Engineer: The target is the polar-differentiation response regulator DivK: MTQMYDNKEISENTKESMTRPKILVVEDNLLNMELVFDILKSLGFVVHGAINGEEAIKMVENEHYDLILMDIELPGKDGISAIRIIKSKPGYNDVPTIALTAFAMKGDREKFLAAGFDDYIAKPIDVPGFMKQMQKYKKS

The starting design is a 67-residue minibinder: NELEEEERRIEEQIRDLIALIKVLRRRFREAIANGDADRIRMYYRSLRAAMLYLRELRRELRRVRAQ

This is the structural model for those sequences.
Amino acid sequence: MTQMYDNKEISENTKESMTRPKILVVEDNLLNMELVFDILKSLGFVVHGAINGEEAIKMVENEHYDLILMDIELPGKDGISAIRIIKSKPGYNDVPTIALTAFAMKGDREKFLAAGFDDYIAKPIDVPGFMKQMQKYKKS
Amino acid sequence: NELEEEERRIEEQIRDLIALIKVLRRRFREAIANGDADRIRMYYRSLRAAMLYLRELRRELRRVRAQ
């Protein structure tokens, strides 16, 4: 069996379905991360996780992500600082970034904008609303 | 002894709660697949509550073990 013609006639019709957007989720609570993974996988995302901002920075240096979901209340290097660094890297200035936050207080929104966040989601997540909001990032 | 019994009791509670979380996660994924918004919200709330309680039990276990 040297030729691969027996499977080729159907492969072109499925090419687009194999290009799934890749999202980096940054969350220090592993159980919360797993729930977010359950939601995002159901929407067809390829999901990777980082437990802090420093790990997230390393991961974007080694692999390209189409979307970043960042919990901004991370211990150590906060999510705002991490996003500022990530957004300065080649290929990331136009990657959509979404803040997860327990607070949408006055001044926090200004900080999100200054750091380059494109959207935010209040915690606790309203899952059906979140799923609807995330559909626009699937390029459908 | 009394501390050892308390430790064992908390460990059993943790084991049972982890098993419950696994069941709730399965049902959560099923609700998502079915597009059942009310069940999605219900199971998500239940999971978050269970995860907070698990954190509290683990904290309590550490306190007992430190005595």
């Amino acid at each position: 069996m040297t030729q691969m013609y027996d499977n080729k006639e159907i492969s072109e019709n499925t090419k687009e379905s194999m290009t799934r957007p890749k999202i980096l989720v940054v969350e220090d609570n592993l159980l919360n991360m797993e729930l977010v993974f359950d939601i995002l996988k159901s929407l067809g995302f390829v999901v990777h996780g980082a437990i802090n901002g420093e790990e997230a920075i390393k991961m974007v240096e080694n692999e390209h992500y189409d979307l970043i979901l960042m919990d901004i209340e991370l211990p150590g290097k906060d999510g705002i600082s991490a996003i500022r660094i990530i957004k300065s890297k080649p290929g990331y200035n136009d990657v959509p970034t979404i803040a997860l936050t327990a607070f949408a207080m006055k001044g926090d929104r200004e900080k999100f904008l200054a750091a380059g966040f494109d959207d935010y989601i209040a915690k606790p997540i309203d899952v059906p609303g979140f799923m609807k909001q995330m559909q626009k990032y699937k390029k459908s | 002894n009394e501390l050892e019994e308390e430790e064992r009791r908390i460990e059993e509670q943790i084991r049972d709660l982890i098993a419950l979380i696994k069941v709730l996660r399965r049902r959560f994924r099923e609700a998502i697949a079915n597009g059942d918004a009310d069940r999605i919200r219900m199971y998500y709330r239940s999971l978050r509550a269970a995860m907070l309680y698990l954190r509290e039990l683990r904290r309590e276990l550490r306190r007992v073990r430190a005595q």

Where do they meet?

Analyst: Every structure and binding change here is computed from predicted interfaces, and none is measured. The target offers a nonpolar patch of Leu31, Leu35, Ile39, Ile125, Val127, Pro128 and Met131, along with the acids Glu34, Asp38 and Asp126. The binder's first helix meets it with Arg25, Phe28, Arg29 and Ile32, and its second with Ala37, Ile40, Arg41, Tyr44, Leu47 and Met51. Each step makes swaps in the incumbent, the best binder so far, and is judged against it.

Engineer: The first step is I18L with R45G, one in each helix. Neither old residue keeps contact with the target.

Analyst: Predicted affinity increases, and both swaps are kept. The new residues make no steady contact either, but binder Arg25, Phe28 and Met51 gain packing against target Asp38, Leu35 and Asn32, respectively. The helices may settle differently, though neither swap can be singled out.

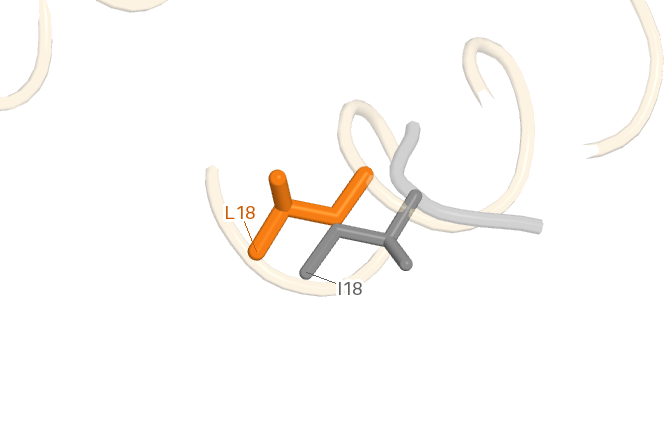
I18L, with the old side chain gray and the new one orange; target residues, blue in close-ups, are too distant to appear here. These views use one predicted model apiece and draw its polar contacts as dashes; the text counts only contacts that most of the models share.

Engineer: What about R25H with M51V? Arg25 lies against target Leu35 and forms salt bridges with Glu34 and Asp38, while Met51 touches target Leu31 and Asn32.

Analyst: By the model, this is far less likely to bind. His25 keeps the packing and hydrogen-bonds to target Asp38, but both bridges go. Val51 reaches only target Leu31, and binder Phe28 leaves target Val127. Lost charge and shorter reach could both contribute.

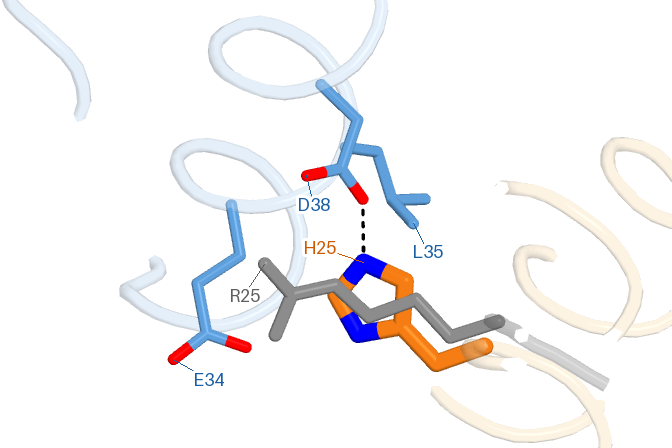
R25H beside target Glu34, Leu35 and Asp38.

Engineer: Next come R29Y and L54V. Arg29 pairs with target Asp38, and Leu54, in the second helix, grazes target Leu31.

Analyst: Predicted affinity decreases sharply. The binder cannot be placed reliably, so its new contacts are unknown. Losing the salt bridge is a plausible cause, but the swaps are not separated.

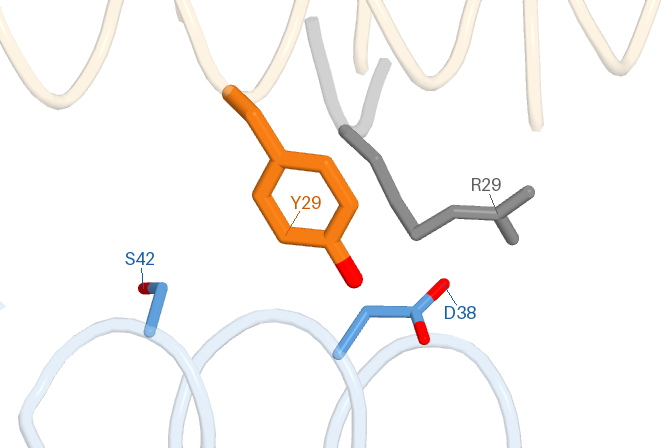
R29Y with target Asp38 and Ser42.

Engineer: And R25K with R29V, replacing both arginines that bridge to target Asp38?

Analyst: There is a large decrease in predicted affinity. Lys25 still bridges to target Glu34 and Asp38 but lacks arginine's packing, and Val29 has no lasting contact. Binder Arg48 gains a hydrogen bond to target Asn32, while Phe28 and Met51 lose some packing. A positive charge at binder position 25 seems insufficient by itself.

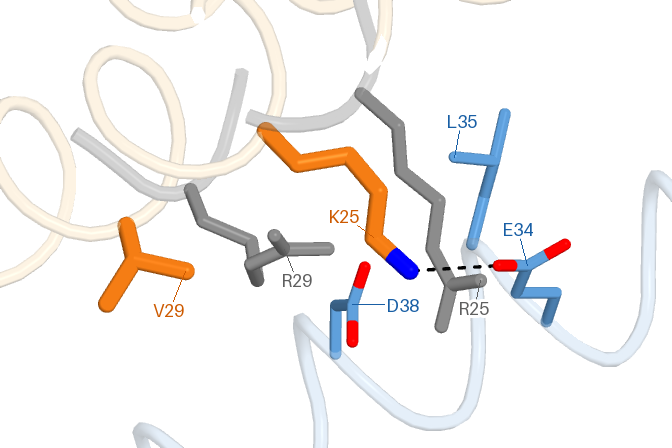
R25K and R29V facing target Glu34, Leu35 and Asp38.

Engineer: R48E reverses a charge in the second helix, where Arg48 rests on target Pro124. What follows?

Analyst: Predicted affinity is essentially unchanged, and the incumbent stays. Glu48 only brushes target Pro124 and Ile125, which suggests a peripheral position where charge matters little.

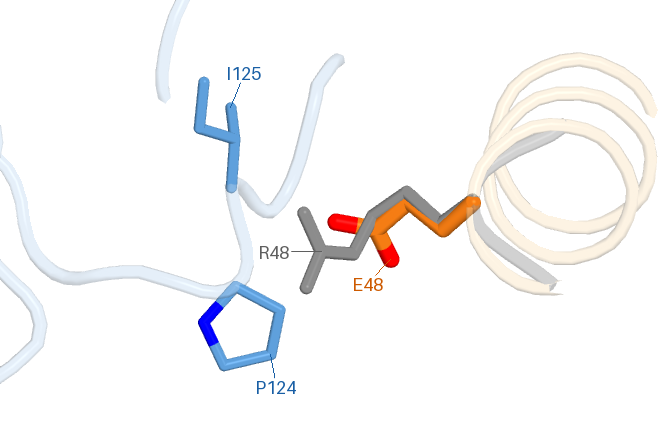
R48E near target Pro124 and Ile125.

Engineer: How about I32L with R41F? Ile32 touches target Ile39 and Met131, and Arg41 bridges to target Asp126 while leaning on Pro128.

Analyst: The model rates it less likely to bind. Leu32 retains both contacts and adds target Asp38, whereas Phe41 finds no steady partner. That points toward the missing salt bridge, without isolating it.

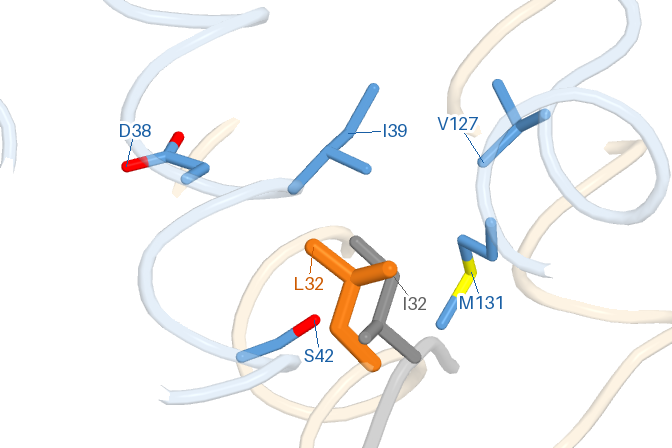
I32L among target Asp38, Ile39, Ser42, Val127 and Met131.

Engineer: What does R25Y do alone, at the arginine spanning target Glu34, Leu35 and Asp38?

Analyst: It greatly decreases predicted affinity, and no dependable binding arrangement emerges. A neutral ring presumably cannot replace a long, positive side chain that engages both acids.

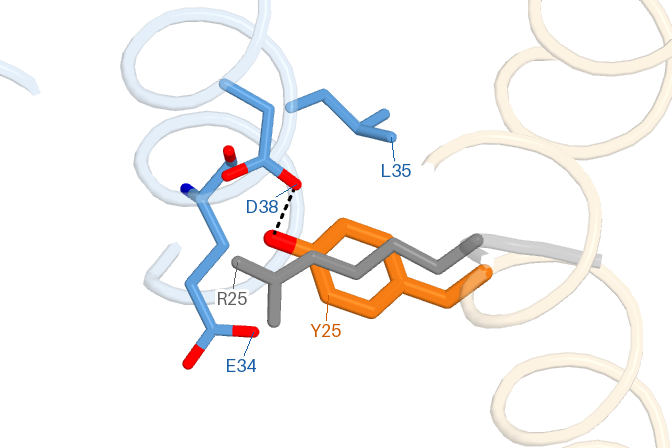
R25Y alongside target Glu34, Leu35 and Asp38.

Engineer: Take A37E with R48L. Ala37 sits on target Pro128, and Arg48 on target Pro124.

Analyst: This design is more likely to bind, by the model, and becomes the incumbent. Glu37 stays on target Pro128, and Leu48 lightly touches target Asn32 and Pro124. These contacts do not explain the gain, which could come from either swap or both.

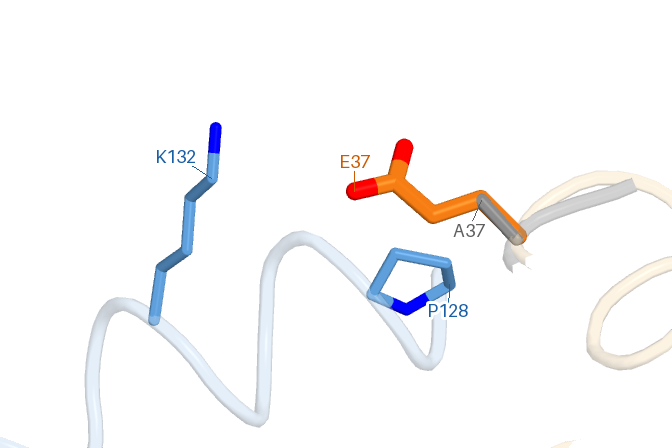
A37E with target Pro128 and Lys132.

Engineer: Then E37M changes that new glutamate on target Pro128.

Analyst: Predicted affinity decreases, so Glu37 remains. Met37 still touches the proline, but binder Ile32 loses target Met131. An acid may suit this spot because target Lys132 is nearby, although no salt bridge is predicted.

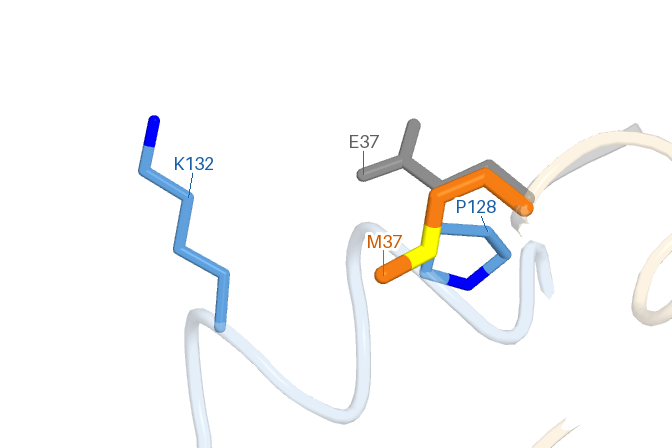
E37M next to target Pro128 and Lys132.

Engineer: What of E37P, at the same spot, with L47F, where leucine meets target Leu35?

Analyst: The pair is much less likely to bind in the model. Pro37 keeps target Pro128, and Phe47 touches both target Leu31 and Leu35. Binder Tyr44 gains a hydrogen bond to the backbone of target Ile125, but binder Arg25 comes off target Leu35. Proline may disturb the helix, or the larger ring may crowd its neighbours.

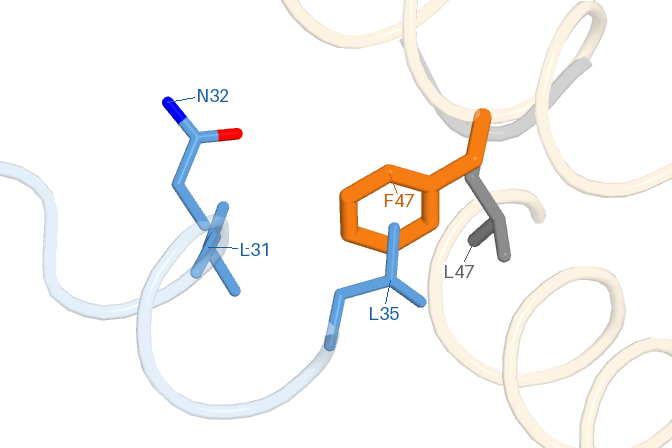
L47F beside target Leu31, Asn32 and Leu35.

Engineer: Now E37V with M51H. The glutamate contacts target Pro128, and the methionine target Leu31 and Asn32.

Analyst: Predicted affinity decreases steeply. Val37 holds the proline contact, while His51 touches target Leu31 and hydrogen-bonds to target Asn29. A polar ring may fit poorly beside the target's leucines, and removing Glu37 may add to the cost.

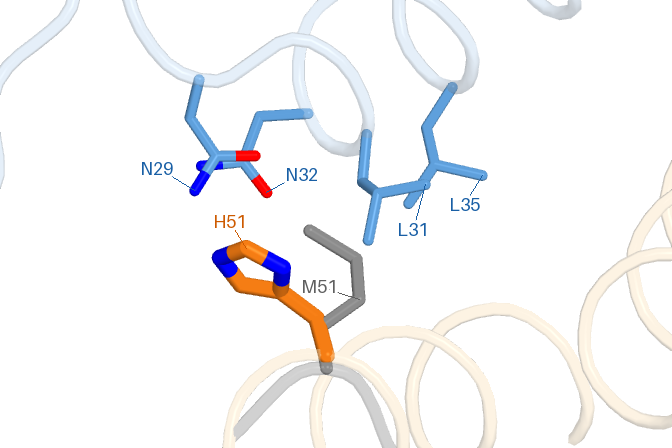
M51H with target Asn29, Leu31, Asn32 and Leu35.

Engineer: And I40W? Ile40 lies against target Val127 and Pro128.

Analyst: Binding becomes far less likely, by the model, with no trustworthy placement of the binder. Tryptophan is probably too bulky for the space isoleucine fills.

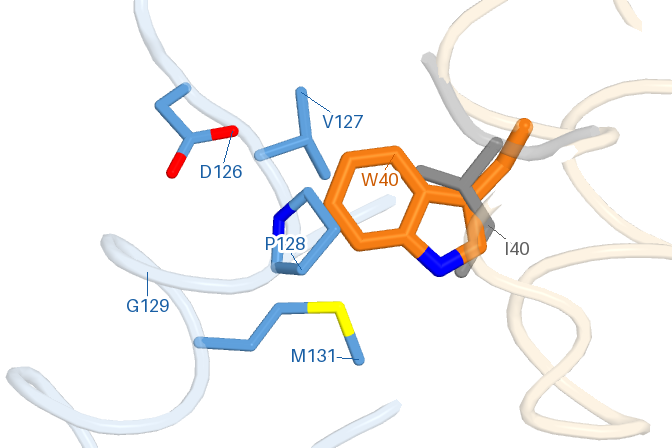
I40W laid onto the earlier design's pose, with target Asp126, Val127, Pro128, Gly129 and Met131.

Engineer: M51I changes only the methionine touching target Leu31 and Asn32. How does it fare?

Analyst: Predicted affinity increases, and the swap joins the incumbent. Ile51 contacts target Leu31 and Leu35, trading a polar neighbour for a nonpolar one, and binder Phe28 picks up target Asp38. The branched hydrocarbon likely fits the leucine pair better, with less flexibility to lose on binding.

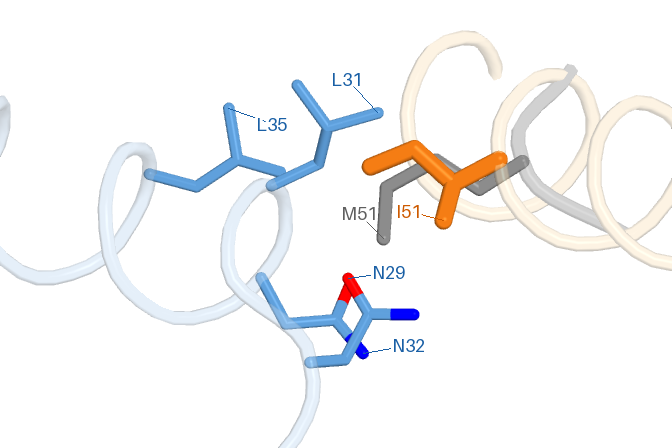
M51I with target Asn29, Leu31, Asn32 and Leu35.

Engineer: Consider E37M with Y44R. Glu37 touches target Pro128, and Tyr44 covers target Leu35, Ile125 and Val127.

Analyst: Predicted affinity is about level, and the incumbent stands. However, the binder docks differently, with neither new residue in steady contact. This therefore says little about whether arginine could serve in the original interface.

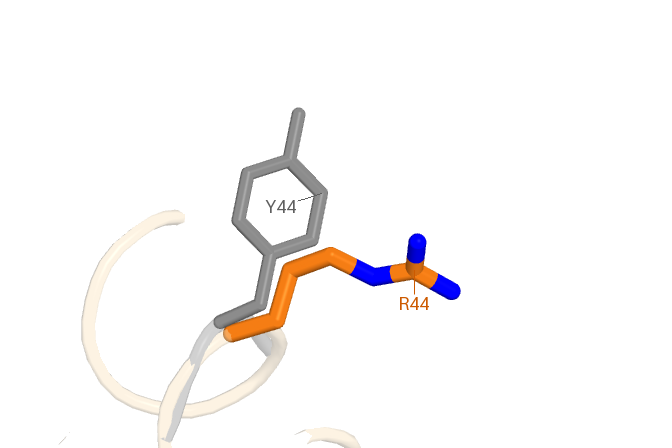
Y44R with the old binder laid onto the new pose and no target residue close enough to draw.

Engineer: What about I40E with L48K? Ile40 meets target Val127 and Pro128, while Leu48 skims target Asn32, Leu35 and Pro124.

Analyst: The model finds it about as likely to bind, and neither swap is kept. The binder again sits differently, and neither Glu40 nor Lys48 holds a contact. The move may avoid burying a charge against nonpolar residues.

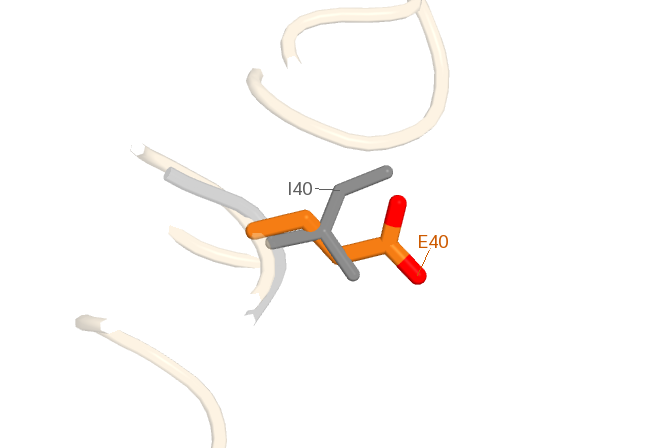
I40E with the old binder overlaid on the new pose and no target residue in drawing range.

Engineer: Next is R25Y with R41K. Arg25 bridges to target Glu34 and Asp38, and Arg41 to target Asp126.

Analyst: The decrease in predicted affinity is large. Tyr25 lies against target Glu34 and Leu35 and hydrogen-bonds to the backbone of target Leu31, while Lys41 keeps only target Pro128. Binder Tyr44 gains contacts as Phe28 and Ile32 lose some. The salt bridges of both arginines vanish, probably outweighing the additions.

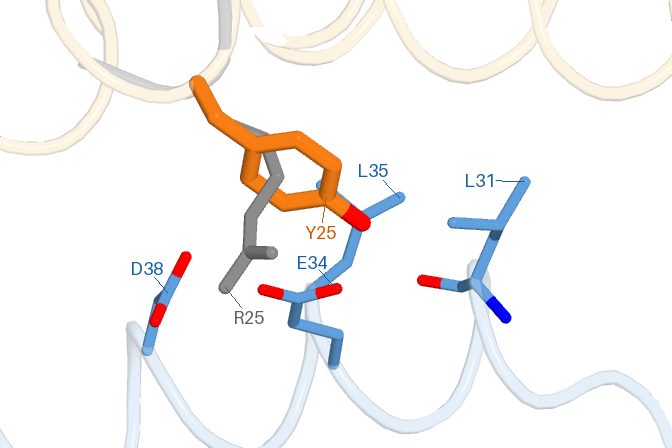
R25Y among target Leu31, Glu34, Leu35 and Asp38.

Engineer: And F28Y with Y44D? Phe28 contacts target Asp38, Ile39 and Val127, and Tyr44 contacts target Leu35, Ile125 and Val127.

Analyst: Predicted affinity hardly moves, leaving the incumbent in place. The binder adopts another arrangement, where neither new residue steadily meets the target. The original rings may help define how it docks, but the contacts do not explain the tie.

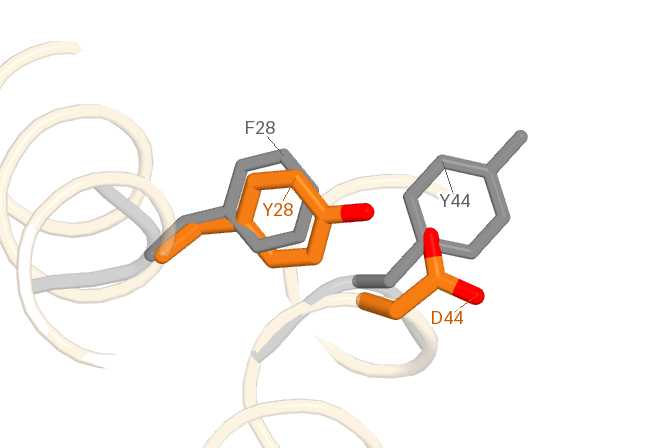
F28Y and Y44D with the old binder laid onto the new pose and no target residue near enough to show.

Engineer: How does R25K with R29E do? Both arginines pair with target Asp38, and Arg25 also with target Glu34.

Analyst: It is less likely to bind, according to the model. Lys25 touches target Leu35 and bridges only to target Asp38, while Glu29 brings a negative charge close to that same acid. Repulsion and lost bridges are both plausible costs.

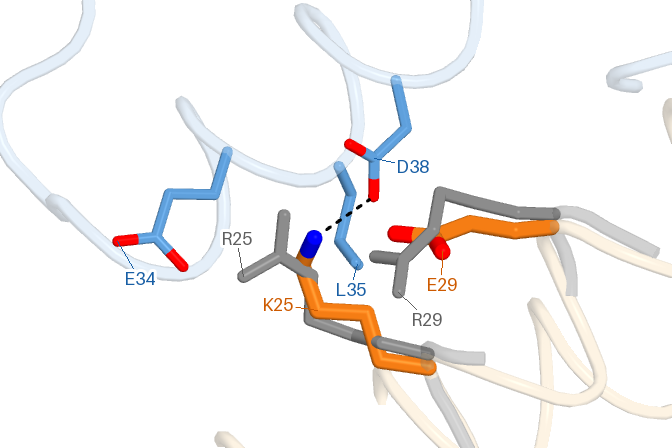
R25K and R29E opposite target Glu34, Leu35 and Asp38.

Engineer: What about I40V with Y44R? Ile40 rests on target Val127 and Pro128, and Tyr44 on target Leu35, Ile125 and Val127.

Analyst: Predicted affinity stays about the same, and the incumbent is retained. The binder shifts, leaving Val40 and Arg44 without stable contacts. Each step that puts a charge at binder position 44 changes the docking, which suggests tyrosine helps anchor it, though each includes another swap.

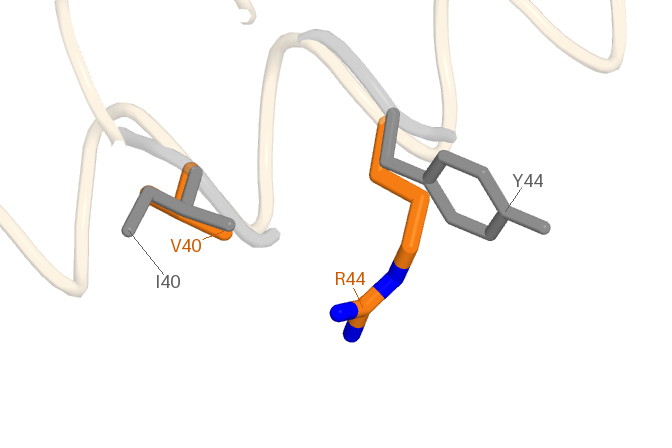
Y44R and I40V with the old binder overlaid on the new pose and no target residue close enough to appear.

Engineer: Which design comes out best overall?

Analyst: The one carrying I18L, A37E, R45G, R48L and M51I: NELEEEERRIEEQIRDLLALIKVLRRRFREAIANGDEDRIRMYYGSLLAAILYLRELRRELRRVRAQ

By the model, it is far more likely to bind than the start, and its interface is predicted with confidence. Among its swaps, only M51I is introduced alone.

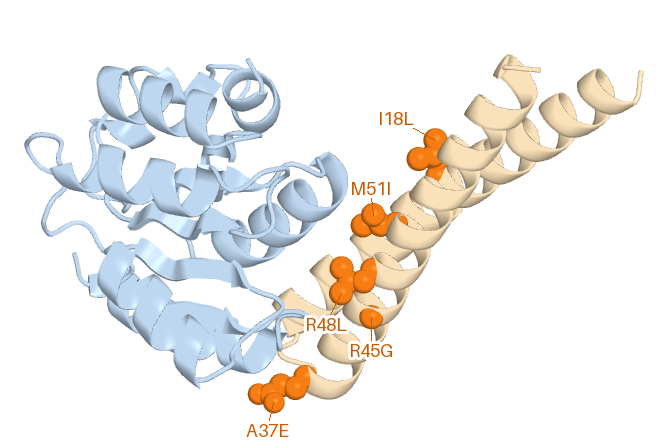
The whole final complex, with the target pale blue, the binder pale orange and side chains that differ from the start as orange spheres.

Engineer: So what does this target want from a binder?

Analyst: The predictions favor a nonpolar core with long, positive side chains reaching the target's acids. Binder Arg25 pairs with target Glu34 and Asp38, binder Arg29 with target Asp38, and binder Arg41 with target Asp126. Every step replacing any of them decreases predicted affinity, even with lysine, though only Arg25 is changed alone.

In the core, they favor the binder's aromatic Phe28 and Tyr44 around target Val127, and medium-sized aliphatic residues elsewhere: Ile32 on target Ile39 and Met131, Ile40 on target Val127 and Pro128, and Ile21, Leu47 and Ile51 over the target's Leu31 and Leu35 patch. Isoleucine is preferred to methionine at binder position 51, and glutamate to methionine at 37.

They argue against removing the bridging arginines, placing an acid beside target Asp38, or putting tryptophan at binder position 40. Charges at binder positions 40 and 44 come with different docking and no predicted gain, so uncharged side chains that fit the patch remain the favored choice there.